Design review: a three-dimensional look at a minibinder against a bacterial globin

The target was a bacterial globin, a member of the heme-binding globin family. Every structure and every ranking below came from computation; nothing here was measured at the bench.

Target sequence: MFLIDQIDIYSKLGRHKFIELSTCFYDKVYEDTEPSFRGMFPKDKASAIQNQYEFFIQRMGGPDLYSQRKGHPALRDRHARFAITRAHAEKWLHYMREAMAEVGIPEDILPAMDEFFEDVAYFLQNVGDRKNK
Starting binder sequence: MSEFERVRREAEKMSDEEIIREIVKLMVELKKNRKDKELRRRLFLLIGIFASMIKDPNDMELFIEEMRKEGLNVKDYQGLLDMIDYFKLNSQ

Modelled complex:
Amino acid sequence: MFLIDQIDIYSKLGRHKFIELSTCFYDKVYEDTEPSFRGMFPKDKASAIQNQYEFFIQRMGGPDLYSQRKGHPALRDRHARFAITRAHAEKWLHYMREAMAEVGIPEDILPAMDEFFEDVAYFLQNVGDRKNK
Amino acid sequence: MSEFERVRREAEKMSDEEIIREIVKLMVELKKNRKDKELRRRLFLLIGIFASMIKDPNDMELFIEEMRKEGLNVKDYQGLLDMIDYFKLNSQ
């Protein structure tokens, strides 16, 4: 299904590049001035960065650090995930693409990661659309 | 009308089980036509709607059962399941 499953991206990028990617992405997100977009993200920027790069590392062939740390999803269950508009999902993807360019994701890997993040952006557009109807 | 709006309107007319069946049908089609961008867009838009419906483990079990019924190897899709879990839990 995903090109990222056909390439050992973690071995090629290493831990540092994933940290750089998620840091760059969240720097852009936390500087965004649109309250409805920024309000989708938690107050604790450092924790958000760690959750994301640990997940990306795990997702792309690295150690499963995210799953080891996050063993109890039910404890976080009361929070709504939502209401992500098409415009917000497009902004999410835009920032991720900018971050990949700025941290220098190699050209032989970039198409695979871009495919995955584009799929994520489509997925995000409808999360929560039916929840309260 | 945009593709996003069309997919949403279609999904509003579908039961939860019908949405699951359509998702798995598109997953089977994607194996044959992996590069079809319209197929990928439709698939991931519907997966987003499915993710918003998940209330308990039974909803995920129905999805996994439908995948097996259609001949998909669930292990090949662990990355998709992990993506759903991550983005659902981490608020986006």

The starting design was a 92-residue helical minibinder, modelled mainly against the target's N-terminus and the late helix running from Glu115 to Leu124. In the binder's helix 3, Arg40 formed salt bridges with target Glu115 and Asp119 and a side-chain hydrogen bond to the backbone of target Met1, while Phe44, Leu45 and Ile47 lay against Phe2, Tyr122 and Phe123. In helix 5, Tyr86 and Phe87 reached two further groups of target residues, around Phe55 and Trp92. Each variant below was compared with the template, meaning the best design up to that point.

1. Leu45Lys was the replacement, on the target-facing side of helix 3. Predicted binding went down against the template, which stayed as it was. Leu45 had packed against target Tyr122 and Gln125; Lys45 kept Tyr122 but exchanged Gln125 for Asn126, and the binder's Arg41 gained a hydrogen bond to Tyr122. A charged chain was probably a poorer partner for the Tyr122 ring than a greasy one.

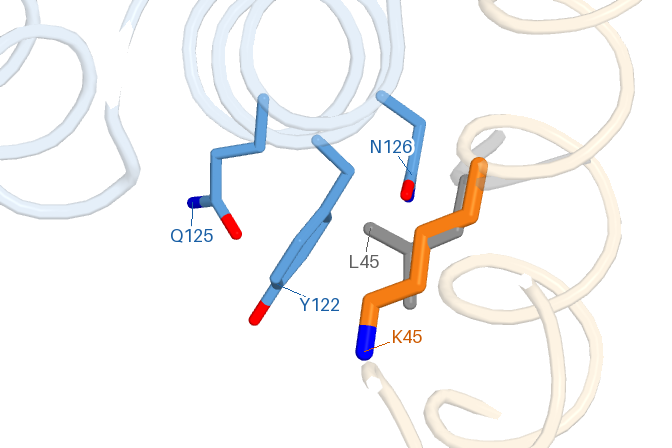
Leu45Lys, with the old side chain in gray, the new one in orange and target Tyr122, Gln125 and Asn126 in blue. Dashes in these pictures mark polar contacts in a single prediction; a bond that most other predictions lack is treated as absent in the text.

2. Glu22Gln was the replacement, in helix 2. Here it was predicted to raise binding, and it was carried forward as the new template. Neither Glu22 nor Gln22 made a steady contact with the target, so the contacts do not explain the gain. The change removed a negative charge while keeping a polar side chain of similar size.

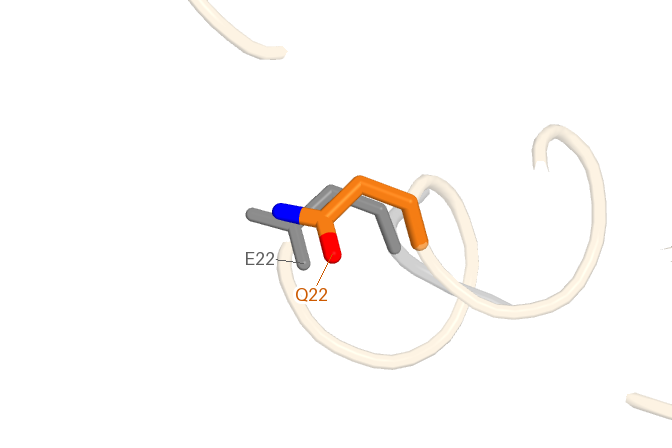
Glu22Gln, with no target residue close enough to be drawn.

3. Arg34Phe was the replacement, in the loop before helix 3. The variant's affinity was predicted to sink below the template's, so the Glu22Gln design was kept. Arg34 had packed against target Leu3 and formed a salt bridge with target Glu115. Phe34 kept only the Leu3 contact, and the binder's Leu45 lost its contact with Gln125. The likely reason is that an uncharged ring could not replace the charge pairing with Glu115.

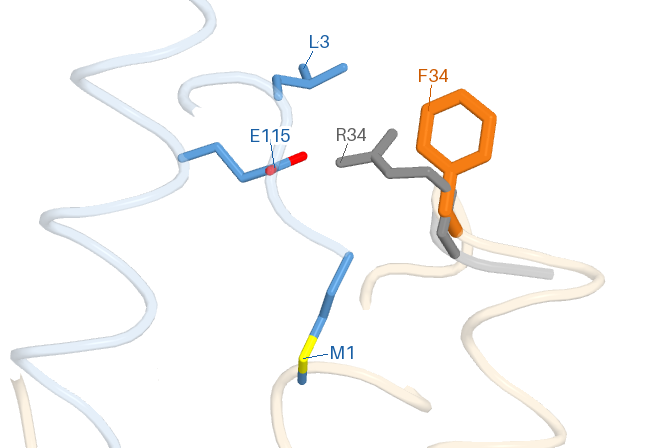
Arg34Phe, beside target Met1, Leu3 and Glu115.

4. Phe44Met was the replacement, in the middle of helix 3. The model expected it to render the binder less potent than the template, which was retained. Phe44 had packed against target Phe2, Asp119 and Tyr122; Met44 still met Asp119 and Tyr122 but lost Phe2. Methionine is greasy but not aromatic, which may have suited this aromatic pocket less well.

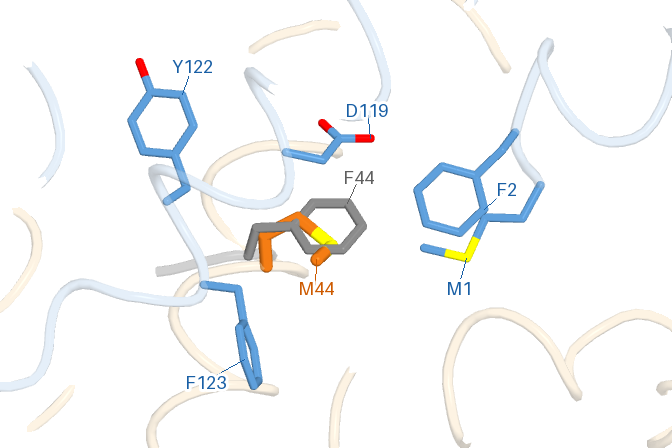
Phe44Met, beside target Met1, Phe2, Asp119, Tyr122 and Phe123.

5. Arg34Pro was the replacement, back at the loop position. Honestly, the mutant looked like a step backward in the predictions, and the template did not change. Pro34 made no steady target contact, so both the Leu3 packing and the Glu115 salt bridge went. Nearby, the binder's Arg40 gained packing on Asp119 and Phe44 gained packing on Met1, but these apparently did not compensate. As with Phe34, the lost positive charge is the simplest explanation.

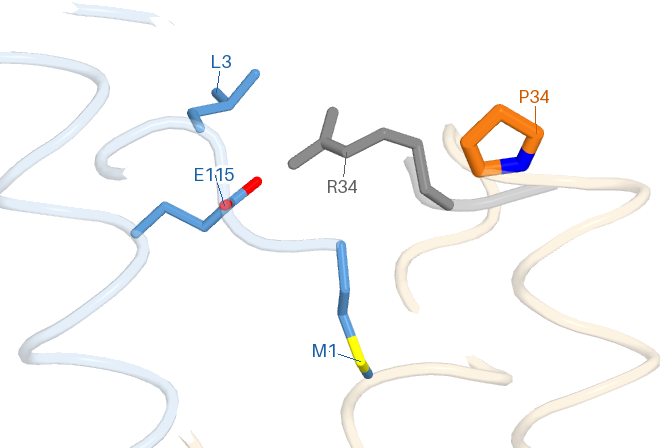
Arg34Pro, beside target Met1, Leu3 and Glu115.

6. Tyr86Phe was the replacement, near the end of helix 5. The way I see it, this was a predicted loss for binding, and the template stood. Tyr86 had packed against target Asn51, Gln52, Phe55 and Tyr66. Phe86 kept the two aromatic partners and lost the two polar ones. Removing the hydroxyl, the only chemical difference, probably made the side chain less suited to this mixed surface.

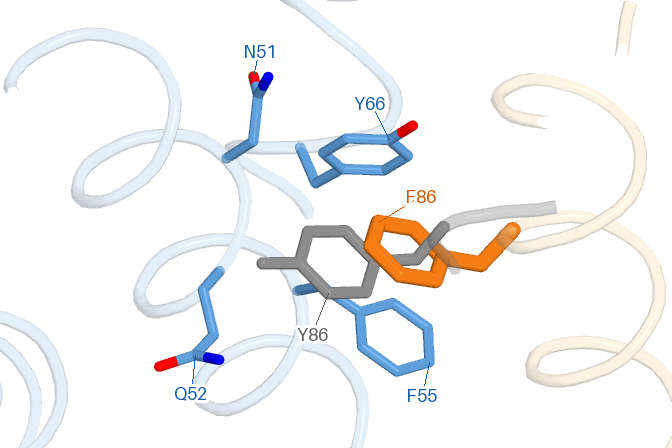
Tyr86Phe, beside target Asn51, Gln52, Phe55 and Tyr66.

7. Phe44Leu was the replacement, again in helix 3. Predicted binding went far down against the template, which was kept. Leu44 held only Asp119 of the three original target contacts, losing Phe2 and Tyr122. Elsewhere on the binder, Leu45 lost Gln125 and Leu80 lost Phe2. The smaller, non-aromatic side chain probably left the target's aromatic residues poorly covered.

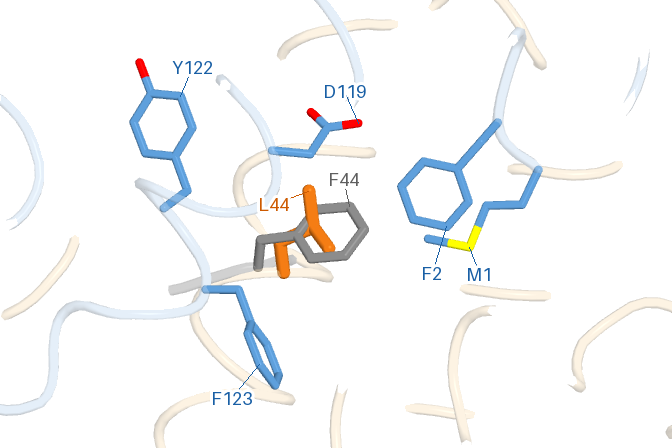
Phe44Leu, beside target Met1, Phe2, Asp119, Tyr122 and Phe123.

8. Glu12Trp was the replacement, in helix 1. Here it was predicted to lower binding, and the template was left alone. Glu12 had made no steady target contact, whereas Trp12 packed against target Arg130. At the same time, the binder's Phe4 lost its contact with Asn126. The new contact may have been worth less than the arrangement it disturbed.

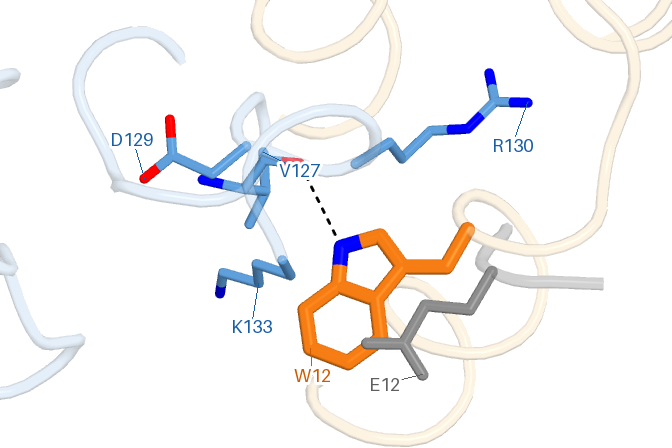
Glu12Trp, beside target Val127, Asp129, Arg130 and Lys133.

9. Arg40Ile was the replacement, at the most heavily bonded position in helix 3. The variant's affinity was predicted to sink far below the template's, which was kept. Arg40's salt bridges with target Glu115 and Asp119 and its hydrogen bond to the Met1 backbone all vanished, leaving Ile40 only a marginal touch on Asp119. The binder also settled into a different pose, in which Gly79 lost its backbone hydrogen bond to target Arg59. A greasy side chain could not answer two acidic residues, which probably accounts for much of the fall.

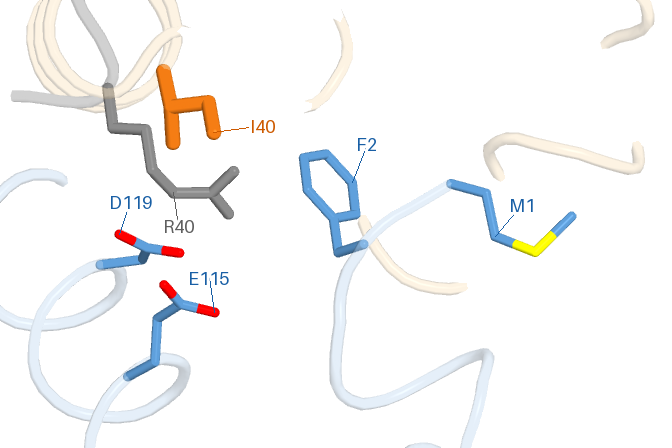
Arg40Ile, beside target Met1, Phe2, Glu115 and Asp119.

10. Ile49Ser was the replacement, further along helix 3. The model expected it to make the binder less potent than the template, which carried on unchanged. Ile49 had no steady target contact; Ser49 came just within reach of target Val127 and Gly128, and the binder's Arg8 gained packing on Val127. Since contacts were gained rather than lost, they do not explain the result.

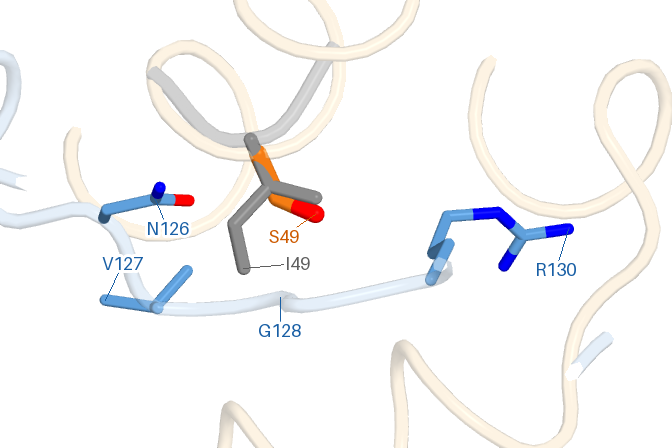
Ile49Ser, beside target Asn126, Val127, Gly128 and Arg130.

11. Tyr86His was the replacement, at the helix 5 position already tried with phenylalanine. Honestly, the mutant looked like a large step backward in the predictions, so the template remained. His86 packed against and hydrogen-bonded to target Tyr66, but lost Asn51, Gln52 and Phe55. The pose moved too, costing Arg40 its bond to the Met1 backbone and Gly79 its bond to Arg59. The smaller ring probably could not span the surface that tyrosine had covered.

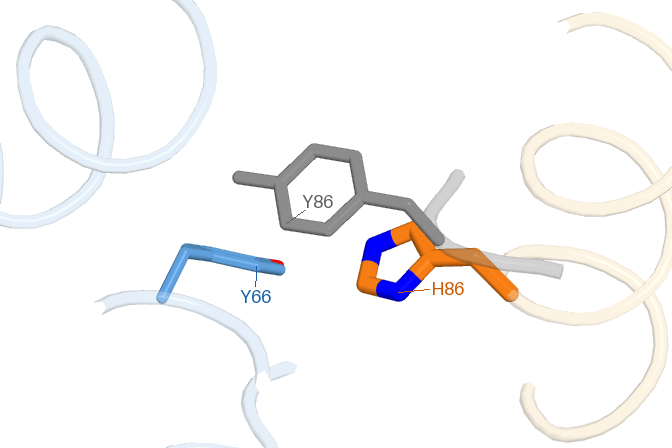
Tyr86His, with the old binder laid onto the new pose, beside target Tyr66.

12. Arg40Asn was the replacement, returning to helix 3. The way I see it, this was a heavy predicted loss for binding, and the template was not replaced. The model found no dependable placement for this variant, so its contacts cannot be read. Asparagine is polar but shorter and uncharged, so it could not have restored arginine's salt bridges with Glu115 and Asp119, which is the likeliest reason.

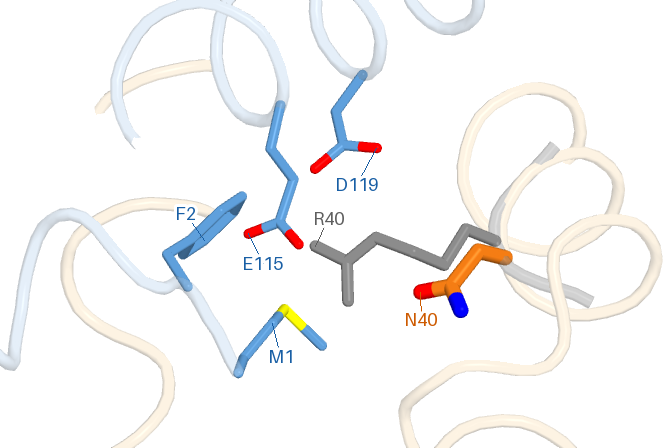
Arg40Asn, laid onto the earlier design's pose, beside target Met1, Phe2, Glu115 and Asp119.

13. Phe44Arg was the replacement, at the aromatic position in helix 3. Predicted binding went far down against the template, which stayed in place. Again no trustworthy pose emerged, so there are no new contacts to compare with Phe44's packing on Phe2, Asp119 and Tyr122. Even with acidic Asp119 nearby, a charged chain was probably a poor substitute for an aromatic ring between Phe2 and Tyr122.

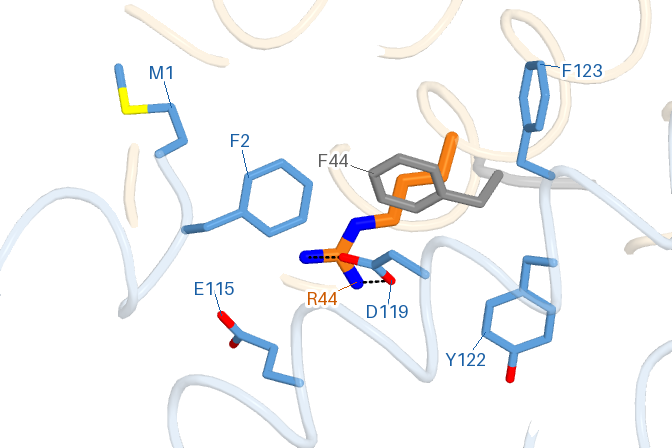
Phe44Arg, beside target Met1, Phe2, Glu115, Asp119, Tyr122 and Phe123.

14. Asp82Trp was the replacement, in helix 5. Here it was predicted to lower binding greatly, and the template was kept. Asp82 had only grazed target Phe55, while Trp82 packed against Phe55, Gln58, Arg59 and Tyr66 and hydrogen-bonded to Ser67. Yet the pose shifted: Arg40 lost its bond to the Met1 backbone, Met83 lost Val120 and Tyr86 lost Asn51. The bulky side chain probably won its own contacts at the expense of better ones.

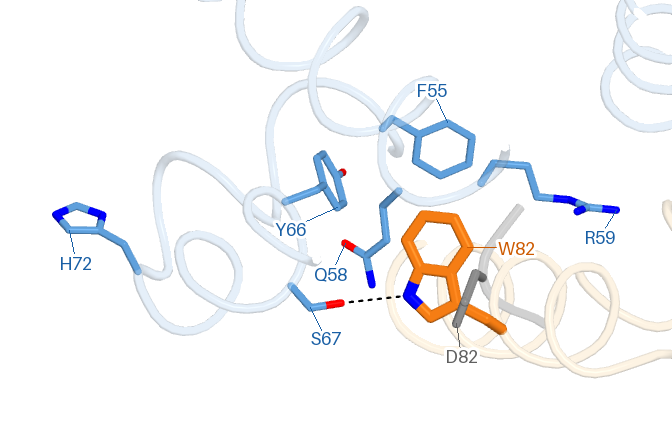
Asp82Trp, beside target Phe55, Gln58, Arg59, Tyr66, Ser67 and His72.

15. Asp82Tyr was the replacement, at the same position. The variant's affinity was predicted to sink below the template's, which held its place. Tyr82 packed against the same four target residues as Trp82 and hydrogen-bonded to Gln58, while the binder's Met83 lost Phe116. A large aromatic group again seemed to cost more than its local contacts returned.

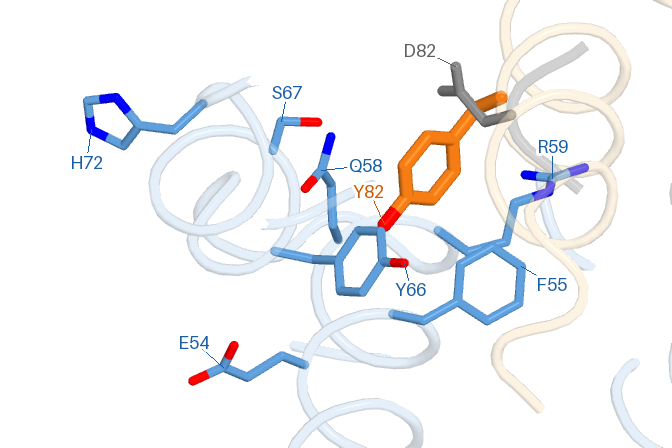
Asp82Tyr, beside target Glu54, Phe55, Gln58, Arg59, Tyr66, Ser67 and His72.

16. Phe87Val was the replacement, near the end of helix 5. The model expected it to leave the binder far less potent than the template, which was retained. Phe87 had packed against target Trp92, Val120, Phe123 and Leu124; Val87 kept Phe123 and added Val127 but lost the rest. The pose shifted, and the bonds from Arg40 to Met1 and from Gly79 to Arg59 disappeared. Valine was probably too small to fill this greasy site.

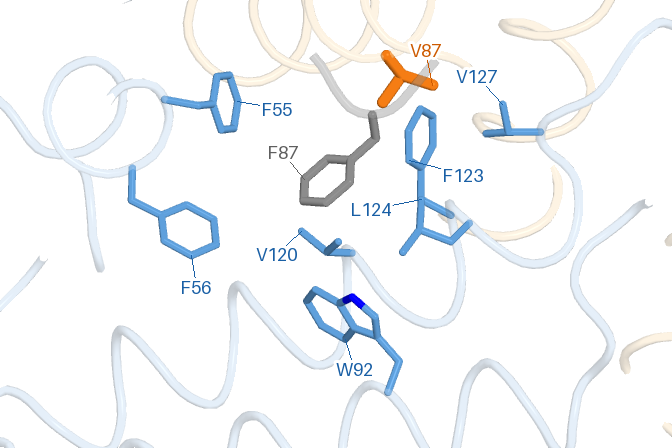
Phe87Val, beside target Phe55, Phe56, Trp92, Val120, Phe123, Leu124 and Val127.

17. Gly79Tyr was the replacement, earlier in helix 5. Honestly, the mutant looked like a large step backward in the predictions, and the template was unchanged. Gly79 had offered its backbone to target Arg59 in a hydrogen bond. Tyr79 packed against Phe2 and Arg59 instead, without that bond, and in the shifted pose Arg40 lost its bond to Met1 while Tyr77 and Leu80 lost Met1 and Phe2 respectively. There was probably little room here for a large side chain.

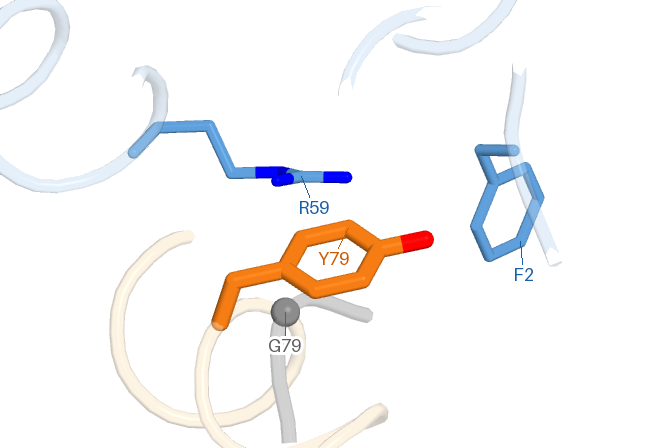
Gly79Tyr, beside target Phe2 and Arg59.

18. Ile47Leu was the replacement, in helix 3. The way I see it, this was a predicted gain for binding, and it was carried forward as the new template. Both side chains packed against target Phe123, and the two are equally greasy isomers of the same size. The pose shifted somewhat, but the contact at this position does not explain the improvement.

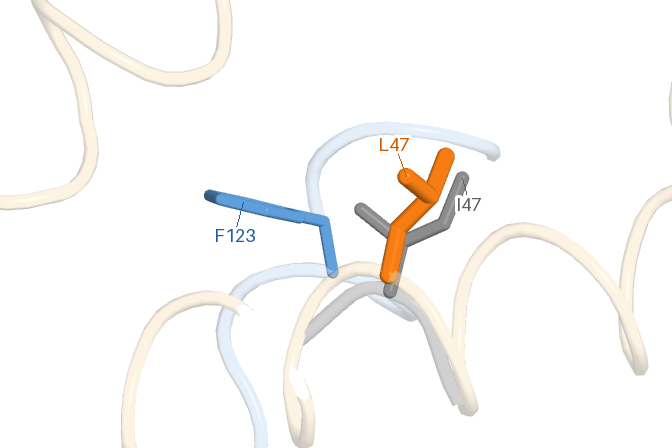
Ile47Leu, beside target Phe123.

The best design overall therefore combined Glu22Gln and Ile47Leu, and it was predicted to bind better than the start.

Final binder sequence: MSEFERVRREAEKMSDEEIIRQIVKLMVELKKNRKDKELRRRLFLLLGIFASMIKDPNDMELFIEEMRKEGLNVKDYQGLLDMIDYFKLNSQ

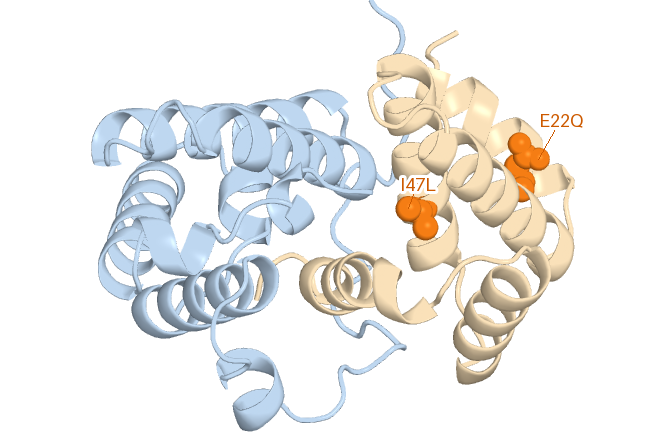
The whole final complex, with the target in pale blue, the binder in pale orange and the changed side chains, Gln22 and Leu47, as orange spheres.

What this target wants from a binder, as far as the predictions go, is a positive charge facing Glu115 and Asp119, with aromatic and greasy side chains around it. They favor arginine at position 40, where isoleucine and asparagine both fared far worse, and arginine at 34, where phenylalanine and proline each lost the salt bridge to Glu115. They favor phenylalanine at 44, against Phe2 and Tyr122: methionine was worse, and leucine and arginine far worse. Position 45 appears to prefer leucine to lysine, on one test.

In helix 5, the predictions favor tyrosine at 86, which needs both its ring and its hydroxyl, and a large aromatic at 87 rather than valine. Glycine at 79 is best left bare, and position 82 is best kept free of bulky aromatics, even though they gather contacts there. Tryptophan at 12 offered the same warning: an added contact is not necessarily a predicted gain. The two helpful changes, glutamine at 22 and leucine at 47, were modest swaps that left the main contacts in place, and their benefit remains unexplained by the contacts.